User: The target is pseudouridine synthase from Gammaproteobacteria.

Target sequence, possibly a single domain: MSDVRYPALLRALQELKQQMQQQDLWSQVAPSEKALASTQPFCVDTLEFEQWLQFVMVPTFMRMMEQNLALPNQCDISPMAQHMWQQRYDTVQQQIKRIDTLISSGS

Starting nanobody, numbered sequentially like the target: QVQLQESGGGSVQAGGSLRLSCVASGSTSSIIFMDWYRQAPGKQRELVAGINRAGSTNYGDFVKGRFTISRDNAKNTVYLQMDSLKPEDTAVYYCAALAARGIFDVKAYWGHGTQVTVSS

Here is the predicted structure of the unmutated complex.
């Protein structure tokens, strides 16, 4: 592995999925190709935040690891989660914060 | 990189109305949400209303249809129309912007706040 964060990131993404499944935030139905092609930050015009996590963020990190690409040095998604969910889905928000800290620690 | 200036606060009697304004300047093209938060003494800051760059809005549960957020894109300004005000709405109201810095990176920017006081 070319990035020492890969094993911890994989574990954090797996836990995020598990927590999202437990809270009924993990969908069996993918958004349309048009919705996924949004050029807006966080696909805010076409996707719910949980859809962005499941169908954009997770696959992007998984592909980076699969292709042995450099991970970013800055990640702070938690303000979006706080904005969209406030006090809800605390265990999911905890995993998002874990991912933020893990990625940003490589700076 | 984003600066926010609030205006329109003041004192009103219960049942009255106020309109708050917030003007954004700087790197405004990166803004995803423009929001209003409020904080009463001894309480945690809470979301009042938000509007995203696509025009979708969200409101805190306590609003119950009494407040309306809107924006004027040409002026980079958001408004909070506050109707049917109650004494419990007394707080400092803060404008906030949630701005993208990268595909997985956002930052919150805050104004100085404006006082709203509702007397019974």
């Amino acid at each position: 592995m070319s990035d020492v964060r890969y094993p911890a990131l994989l574990r954090a993404l797996q836990e995020l999925k598990q927590q999202m499944q437990q809270q009924d935030l993990w969908s069996q139905v993918a958004p349309s190709e048009k919705a996924l092609a949004s050029t807006q930050p966080f696909c805010v015009d076409t996707l719910e935040f949980e859809q962005w996590l499941q169908f954009v963020m997770v696959p992007t990190f998984m592909r980076m690891m699969e292709q042995n690409l450099a991970l970013p040095n800055q990640c702070d998604i938690s303000p979006m989660a706080q904005h969209m969910w406030q006090q809800r889905y605390d265990t999911v928000q905890q995993q998002i914060k874990r991912i933020d800290t893990l990625i940003s620690s490589g700076s | 990189q984003v600066q926010l200036q609030e205006s329109g606060g003041g004192s009103v009697q219960a049942g009255g109305s106020l309109r708050l304004s917030c003007v954004a300047s700087g790197s405004t093209s990166s803004i995803i949400f423009m929001d209003w938060y409020r904080q009463a003494p001894g309480k945690q800051r809470e979301l009042v209303a938000g509007i995203n760059r696509a025009g979708s809005t969200n409101y805190g549960d306590f609003v119950k249809g009494r407040f309306t957020i809107s924006r004027d894109n040409a002026k980079n300004t958001v408004y909070l129309q506050m109707d049917s005000l109650k004494p419990e709405d007394t707080a400092v109201y803060y404008c906030a912007a949630l701005a993208a810095r990268g595909i997985f990176d956002v930052k919150a920017y805050w104004g100085h706040g404006t006082q709203v006081t509702v007397s019974s």

Model: All structures and binding changes here come from computational prediction, not laboratory measurement.

User: The first candidate combines F33N, D35T, N52F and F104I. On the target, Phe33 touches Val44, Met80, His83 and Met84, Asp35 hydrogen-bonds to His83, and Asn52 meets Val44. The binder's Phe104 sits among Trp52, Met57, Thr60, Phe61 and Ile77. What happens?

Model: It ranks far worse than the start, with no reliable binding position. Removing both aromatic rings may strip away important hydrophobic contact, but no single replacement can be blamed.

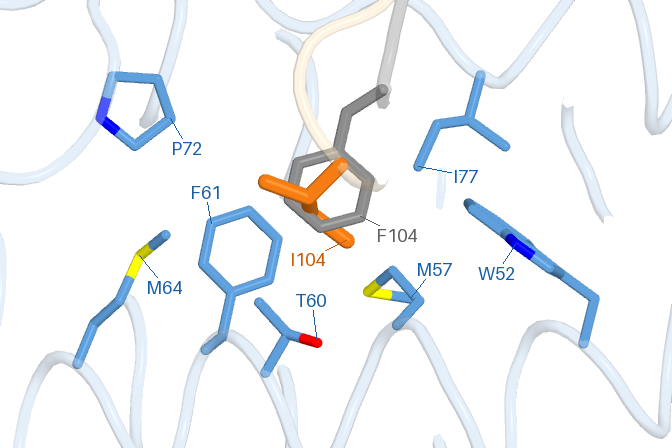
F104I near target Trp52, Met57, Phe61 and Ile77, with the old side chain gray, the new one orange and target residues blue. Throughout, dashed lines are the polar contacts of just the one model drawn; a bond that most other predictions lack is treated as absent in the text.

User: What about N58L, G102T, F104N and V106T? Asn58 and Gly102 graze target His83 and Phe42, respectively. Phe104 occupies its hydrophobic pocket, and Val106 touches target Phe42 and Pro79.

Model: Predicted binding is far weaker, and the pose is again too uncertain to interpret. Polar groups at 104 and 106 may suit those greasy surfaces poorly. The start remains the best design so far.

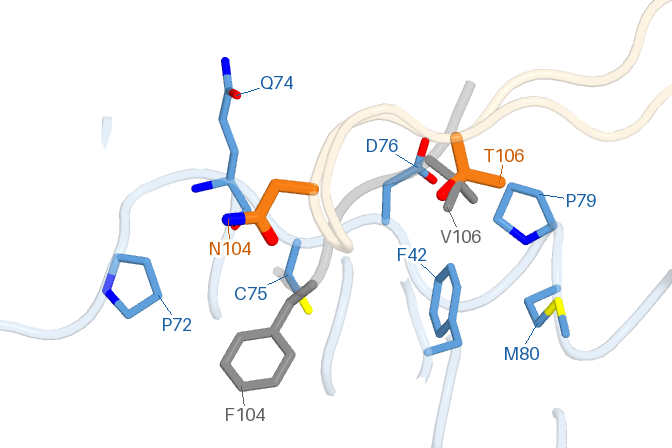
F104N and V106T near target Phe42, Asp76 and Pro79.

User: Next come F33Y and D105M. Phe33 lies against target Val44, Met80, His83 and Met84, while Asp105 is close to the similarly charged target Asp76.

Model: This candidate ranks better and becomes the best design so far. Tyr33 keeps His83 and Met84, Met105 contacts target Gln74, Cys75 and Asp76, and the binder's Ile32 trades target Val44 for Met80. Relieving charge repulsion could help, though the tyrosine could equally be responsible.

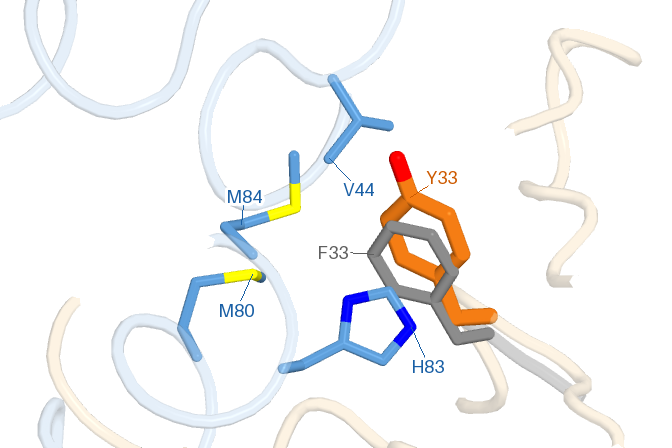
F33Y near target Val44, Met80, His83 and Met84.

User: From there, how do Y33D and F104Y fare? Tyr33 touches target His83 and Met84, and Phe104's pocket now also includes target Pro72 and Cys75.

Model: Predicted affinity is far lower, so neither is kept. Asp33 hydrogen-bonds to His83 but leaves Met84, while Tyr104 loses target Met57 and Thr60. The missing ring at 33, a hydroxyl in a nonpolar pocket, or both could explain it.

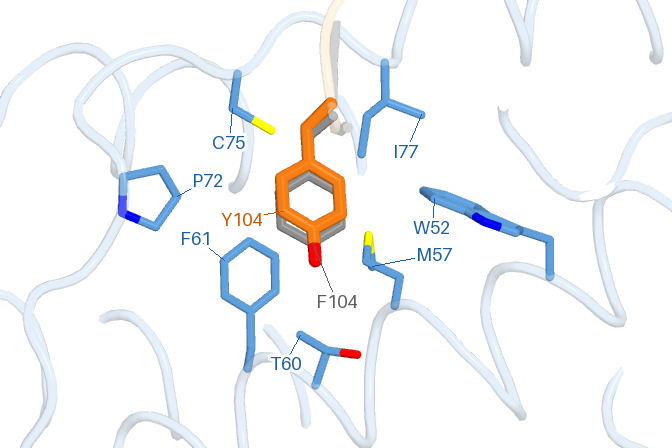
F104Y near target Trp52, Met57, Thr60 and Phe61.

User: Consider D35Y, R53L, M105D and V106A. Asp35 hydrogen-bonds to target His83, and Arg53 to target Gln40 while touching Val44. Met105 meets target Gln74, Cys75 and Asp76, and Val106 meets Phe42, Pro79 and Met80.

Model: Predicted binding is improved, and all four carry forward. Tyr35 rests against His83, which gains a hydrogen bond from the binder's framework Tyr37 and loses Tyr33. Leu53 touches Gln40 and Val44, and the binder's Ile32 and Tyr33 also reach Val44. Ala106 keeps Phe42 and its backbone bond to Asp76. These rearrangements may outweigh the restored like charge at 105, but individual contributions are unresolved.

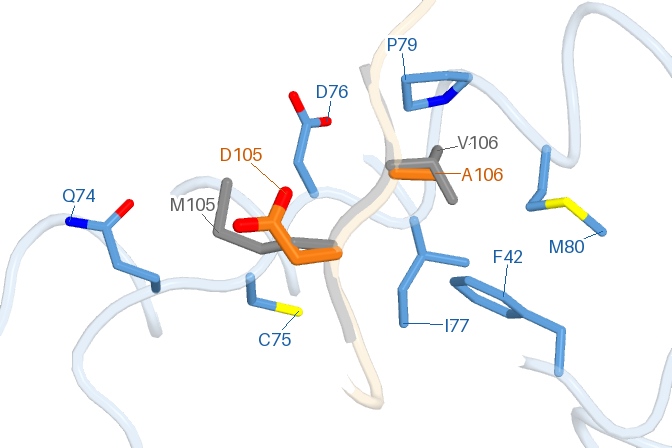
V106A and M105D near target Phe42, Asp76, Pro79 and Met80.

User: And Y33E, Y35Q, L53F and L98I? On the target, Tyr33 contacts Val44 and Met84, Tyr35 contacts His83, Leu53 contacts Gln40 and Val44, and Leu98 contacts Pro79, Met80 and His83.

Model: The combination ranks far worse and is dropped. Glu33 and Gln35 both hydrogen-bond to His83, Phe53 adds target Asp45, and Ile98 keeps the same partners. However, Tyr37 loses His83, and the binder's Asn52 loses a bond to the Val44 backbone. The new polar contacts apparently cannot offset these losses and the missing rings.

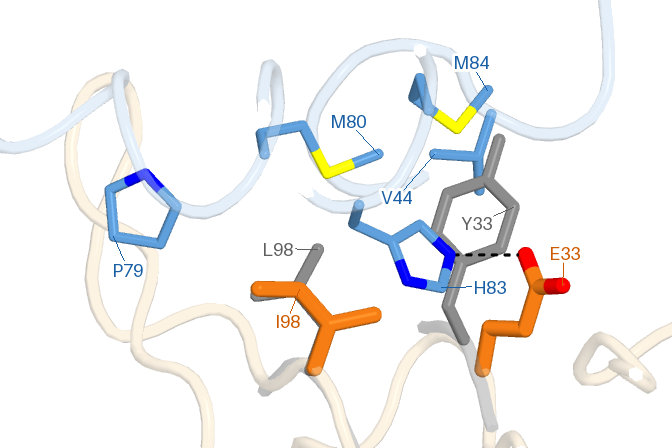
L98I and Y33E near target Pro79, Met80, His83 and Met84.

User: What of I32G with L53M? Ile32 covers target Pro41, Phe42 and Val44, and Leu53 lies against Gln40 and Val44.

Model: The pair is predicted to bind far more weakly and is discarded. Gly32 only brushes Val44, and Met53 only brushes Gln40. Glycine has no side chain to cover this hydrophobic loop, making it a plausible but unproven cause.

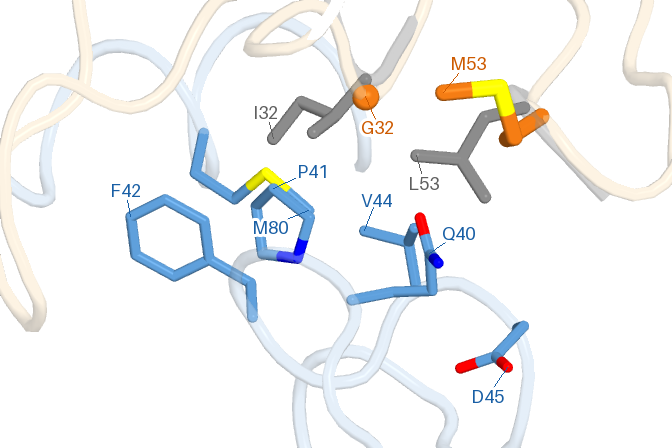
I32G and L53M near target Gln40, Pro41, Phe42 and Val44.

User: Suppose the only replacement is L98V, where leucine touches target Pro79, Met80 and His83.

Model: Predicted binding is reduced, so leucine stays. Val98 retains only His83, and is probably too short to span this face of the helix.

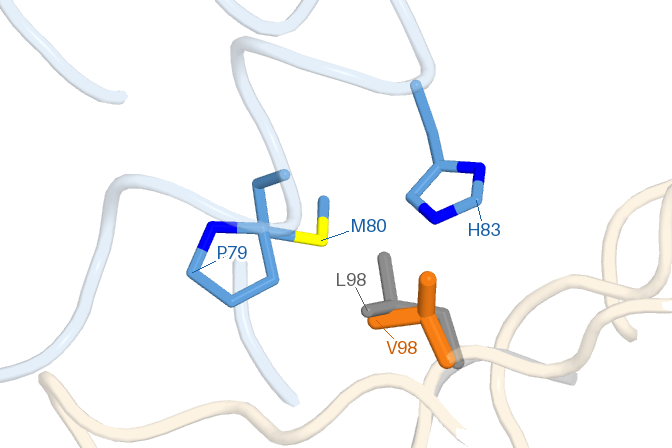
L98V near target Pro79, Met80 and His83.

User: How about L53Q, at the leucine beside target Gln40 and Val44?

Model: It ranks worse and is set aside. Gln53 hydrogen-bonds to Gln40 but gives up Val44. The bond may not repay the cost of pulling polar groups away from water.

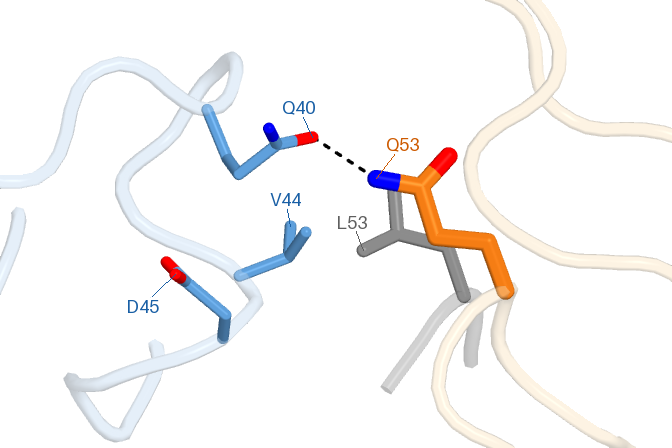
L53Q near target Gln40, Val44 and Asp45.

User: Now take N52F and A54N. The binder's Asn52 hydrogen-bonds to the target's Val44 backbone, and Ala54 touches target Asp45.

Model: Predicted affinity is far lower, and both are rejected. Phe52 contacts target Met84 instead, and Asn54 hardly reaches Asp45. Tyr37 also loses target His83, and Leu53 loses Gln40. Phenylalanine cannot supply the side-chain hydrogen bond, and its bulk may shift the interface.

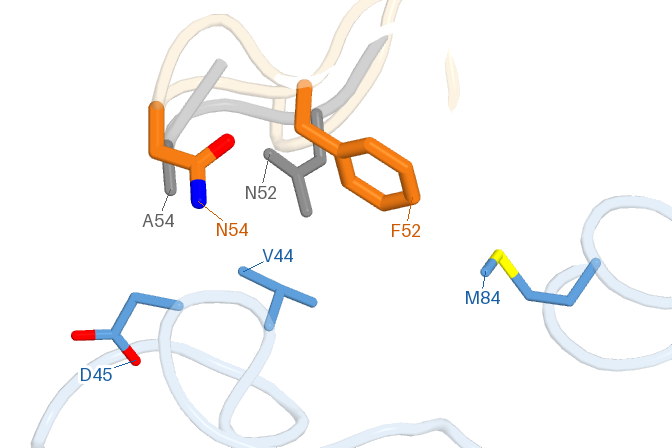
N52F and A54N near target Val44, Asp45 and Met84.

User: What does L53K do to the leucine's contacts with target Gln40 and Val44?

Model: Predicted binding is essentially unchanged, and leucine is retained. Lys53 merely skims Gln40, so contact with Val44 seems dispensable here. The contacts don't explain why lysine is tolerated better than glutamine.

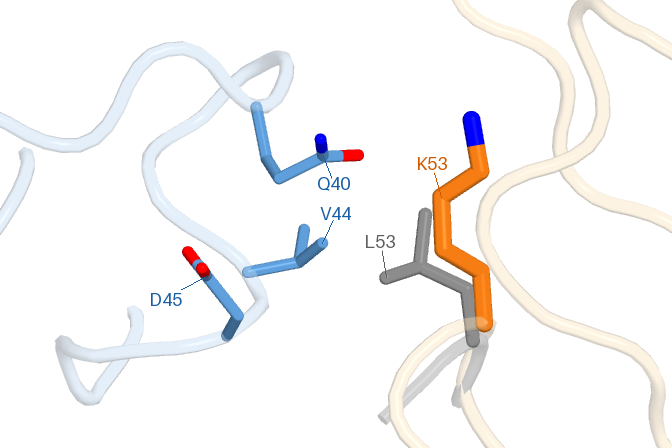
L53K near target Gln40, Val44 and Asp45.

User: And Y33W? Tyr33 currently touches target Val44 and Met84.

Model: This one is predicted to bind more tightly and becomes the best design so far. Trp33 keeps only Met84, while the binder's Tyr37 gains contact with target Gln86 and its Ala108 with His83. The larger ring may suit methionine's flexible, nonpolar side chain and help seat neighboring residues.

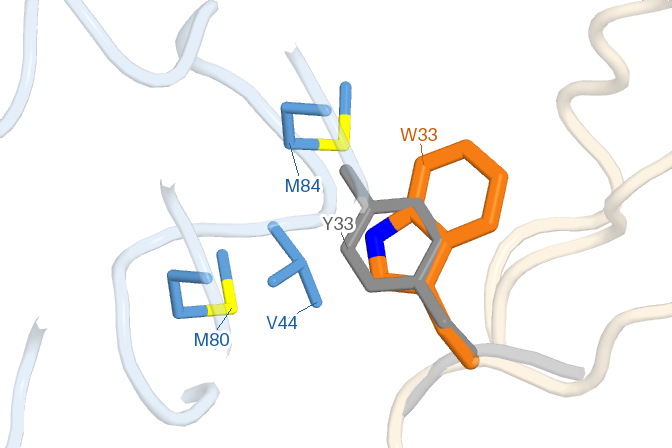
Y33W near target Val44, Met80 and Met84.

User: Next are A54N and A106L. Ala54 touches target Asp45, while Ala106 touches Phe42 and makes a backbone bond with Asp76.

Model: Predicted binding is weaker, so both alanines stay. Asn54 keeps Asp45, Leu106 adds target Pro79 and Met80, and the binder's Trp33 and Asp105 also gain contacts, though Ala108 loses target His83. Crowding is possible, but the contacts offer no clear explanation.

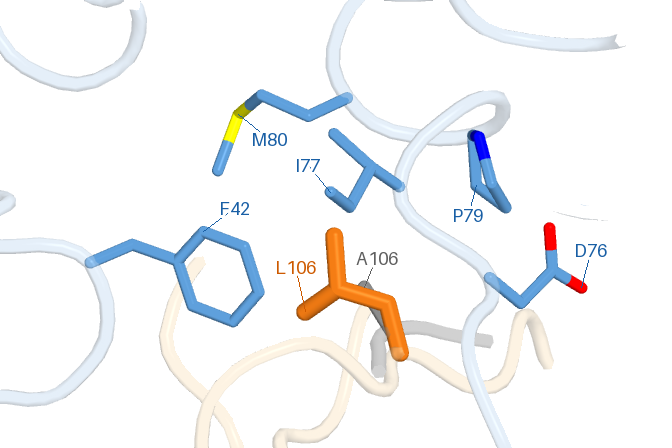
A106L near target Phe42, Asp76, Pro79 and Met80.

User: What about L98M and A100M? Leu98 spans target Pro79, Met80 and His83, and Ala100 touches Pro41.

Model: They rank far worse and are not adopted. Met98 loses His83, while Met100 adds target Phe42. The binder's Ile32, Tyr37 and Ala108 lose contact with target Val44, Gln86 and His83, respectively, suggesting that the longer side chains disturb the wider fit.

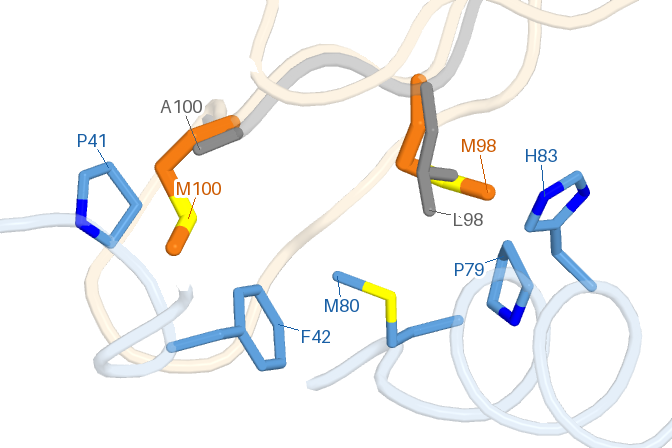
L98M and A100M near target Pro41, Phe42, Pro79 and His83.

User: How does Y35I fare, given that Tyr35 rests against target His83?

Model: It ranks about the same, and tyrosine stays. Ile35 still touches His83. Tyr37 loses its hydrogen bonds to the target, but the binder's Asn58 bonds to His83, and Trp33 reaches both it and Met80. These exchanges may roughly cancel.

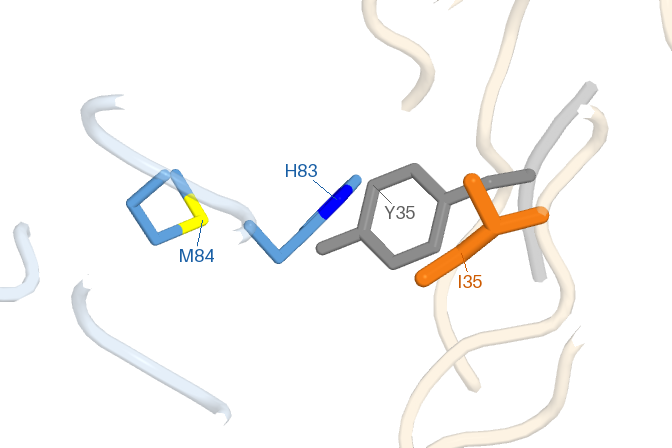
Y35I near target His83 and Met84.

User: And F104L? Phe104 nestles among target Trp52, Met57, Thr60, Phe61 and Ile77, with a backbone bond to Asp76.

Model: Predicted affinity is lower, so phenylalanine stays. Leu104 keeps Trp52, Phe61 and the backbone bond and adds target Cys75, but loses Met57, Thr60 and Ile77. It probably fills the pocket less completely than the flat ring.

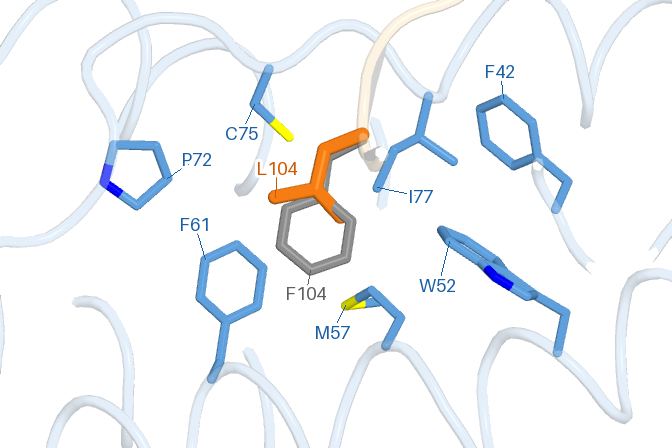
F104L near target Trp52, Met57, Phe61 and Ile77.

User: Which design comes out best overall?

Model: The Y33W candidate, which carries F33W, D35Y, R53L and V106A relative to the start. It ranks far better than the start, with a confidently predicted interface.

Its sequence is: QVQLQESGGGSVQAGGSLRLSCVASGSTSSIIWMYWYRQAPGKQRELVAGINLAGSTNYGDFVKGRFTISRDNAKNTVYLQMDSLKPEDTAVYYCAALAARGIFDAKAYWGHGTQVTVSS

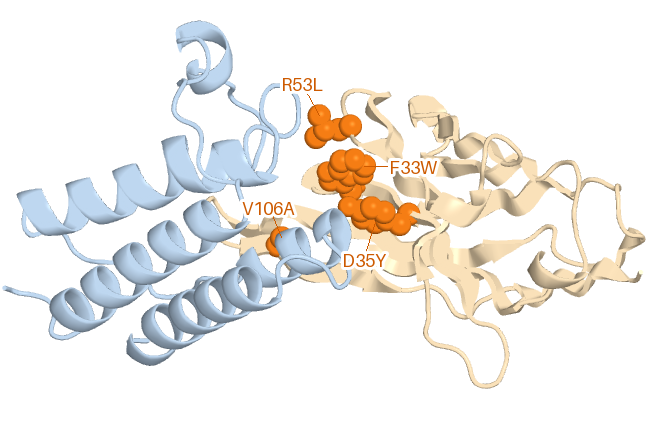
The final complex, with the target pale blue, the binder pale orange and side chains that differ from the start as orange spheres.

User: What does this target want from a binder?

Model: The predictions favor phenylalanine at binder position 104, filling the pocket around target Trp52 and Phe61, with the backbone at 104 and 106 bonding to target Asp76. Along the target's Pro79 to Met84 helix, they favor leucine at 98 and tryptophan at 33. Tyrosine or isoleucine serves at 35, beside target His83.

On the target's Gln40 to Asp45 loop, they appear to favor hydrophobic Ile32, hydrogen-bonding Asn52 and small residues at 54 and 100, although the evidence comes from combined replacements, as it does for Ala106. Position 53 accepts leucine or lysine, and aspartate is tolerated at 105.

They argue against shrinking 98 or 104 and against glutamine at 53. Less conclusively, they disfavor acidic residues at 33, polar groups at 104, glycine at 32 and a bulky ring at 52.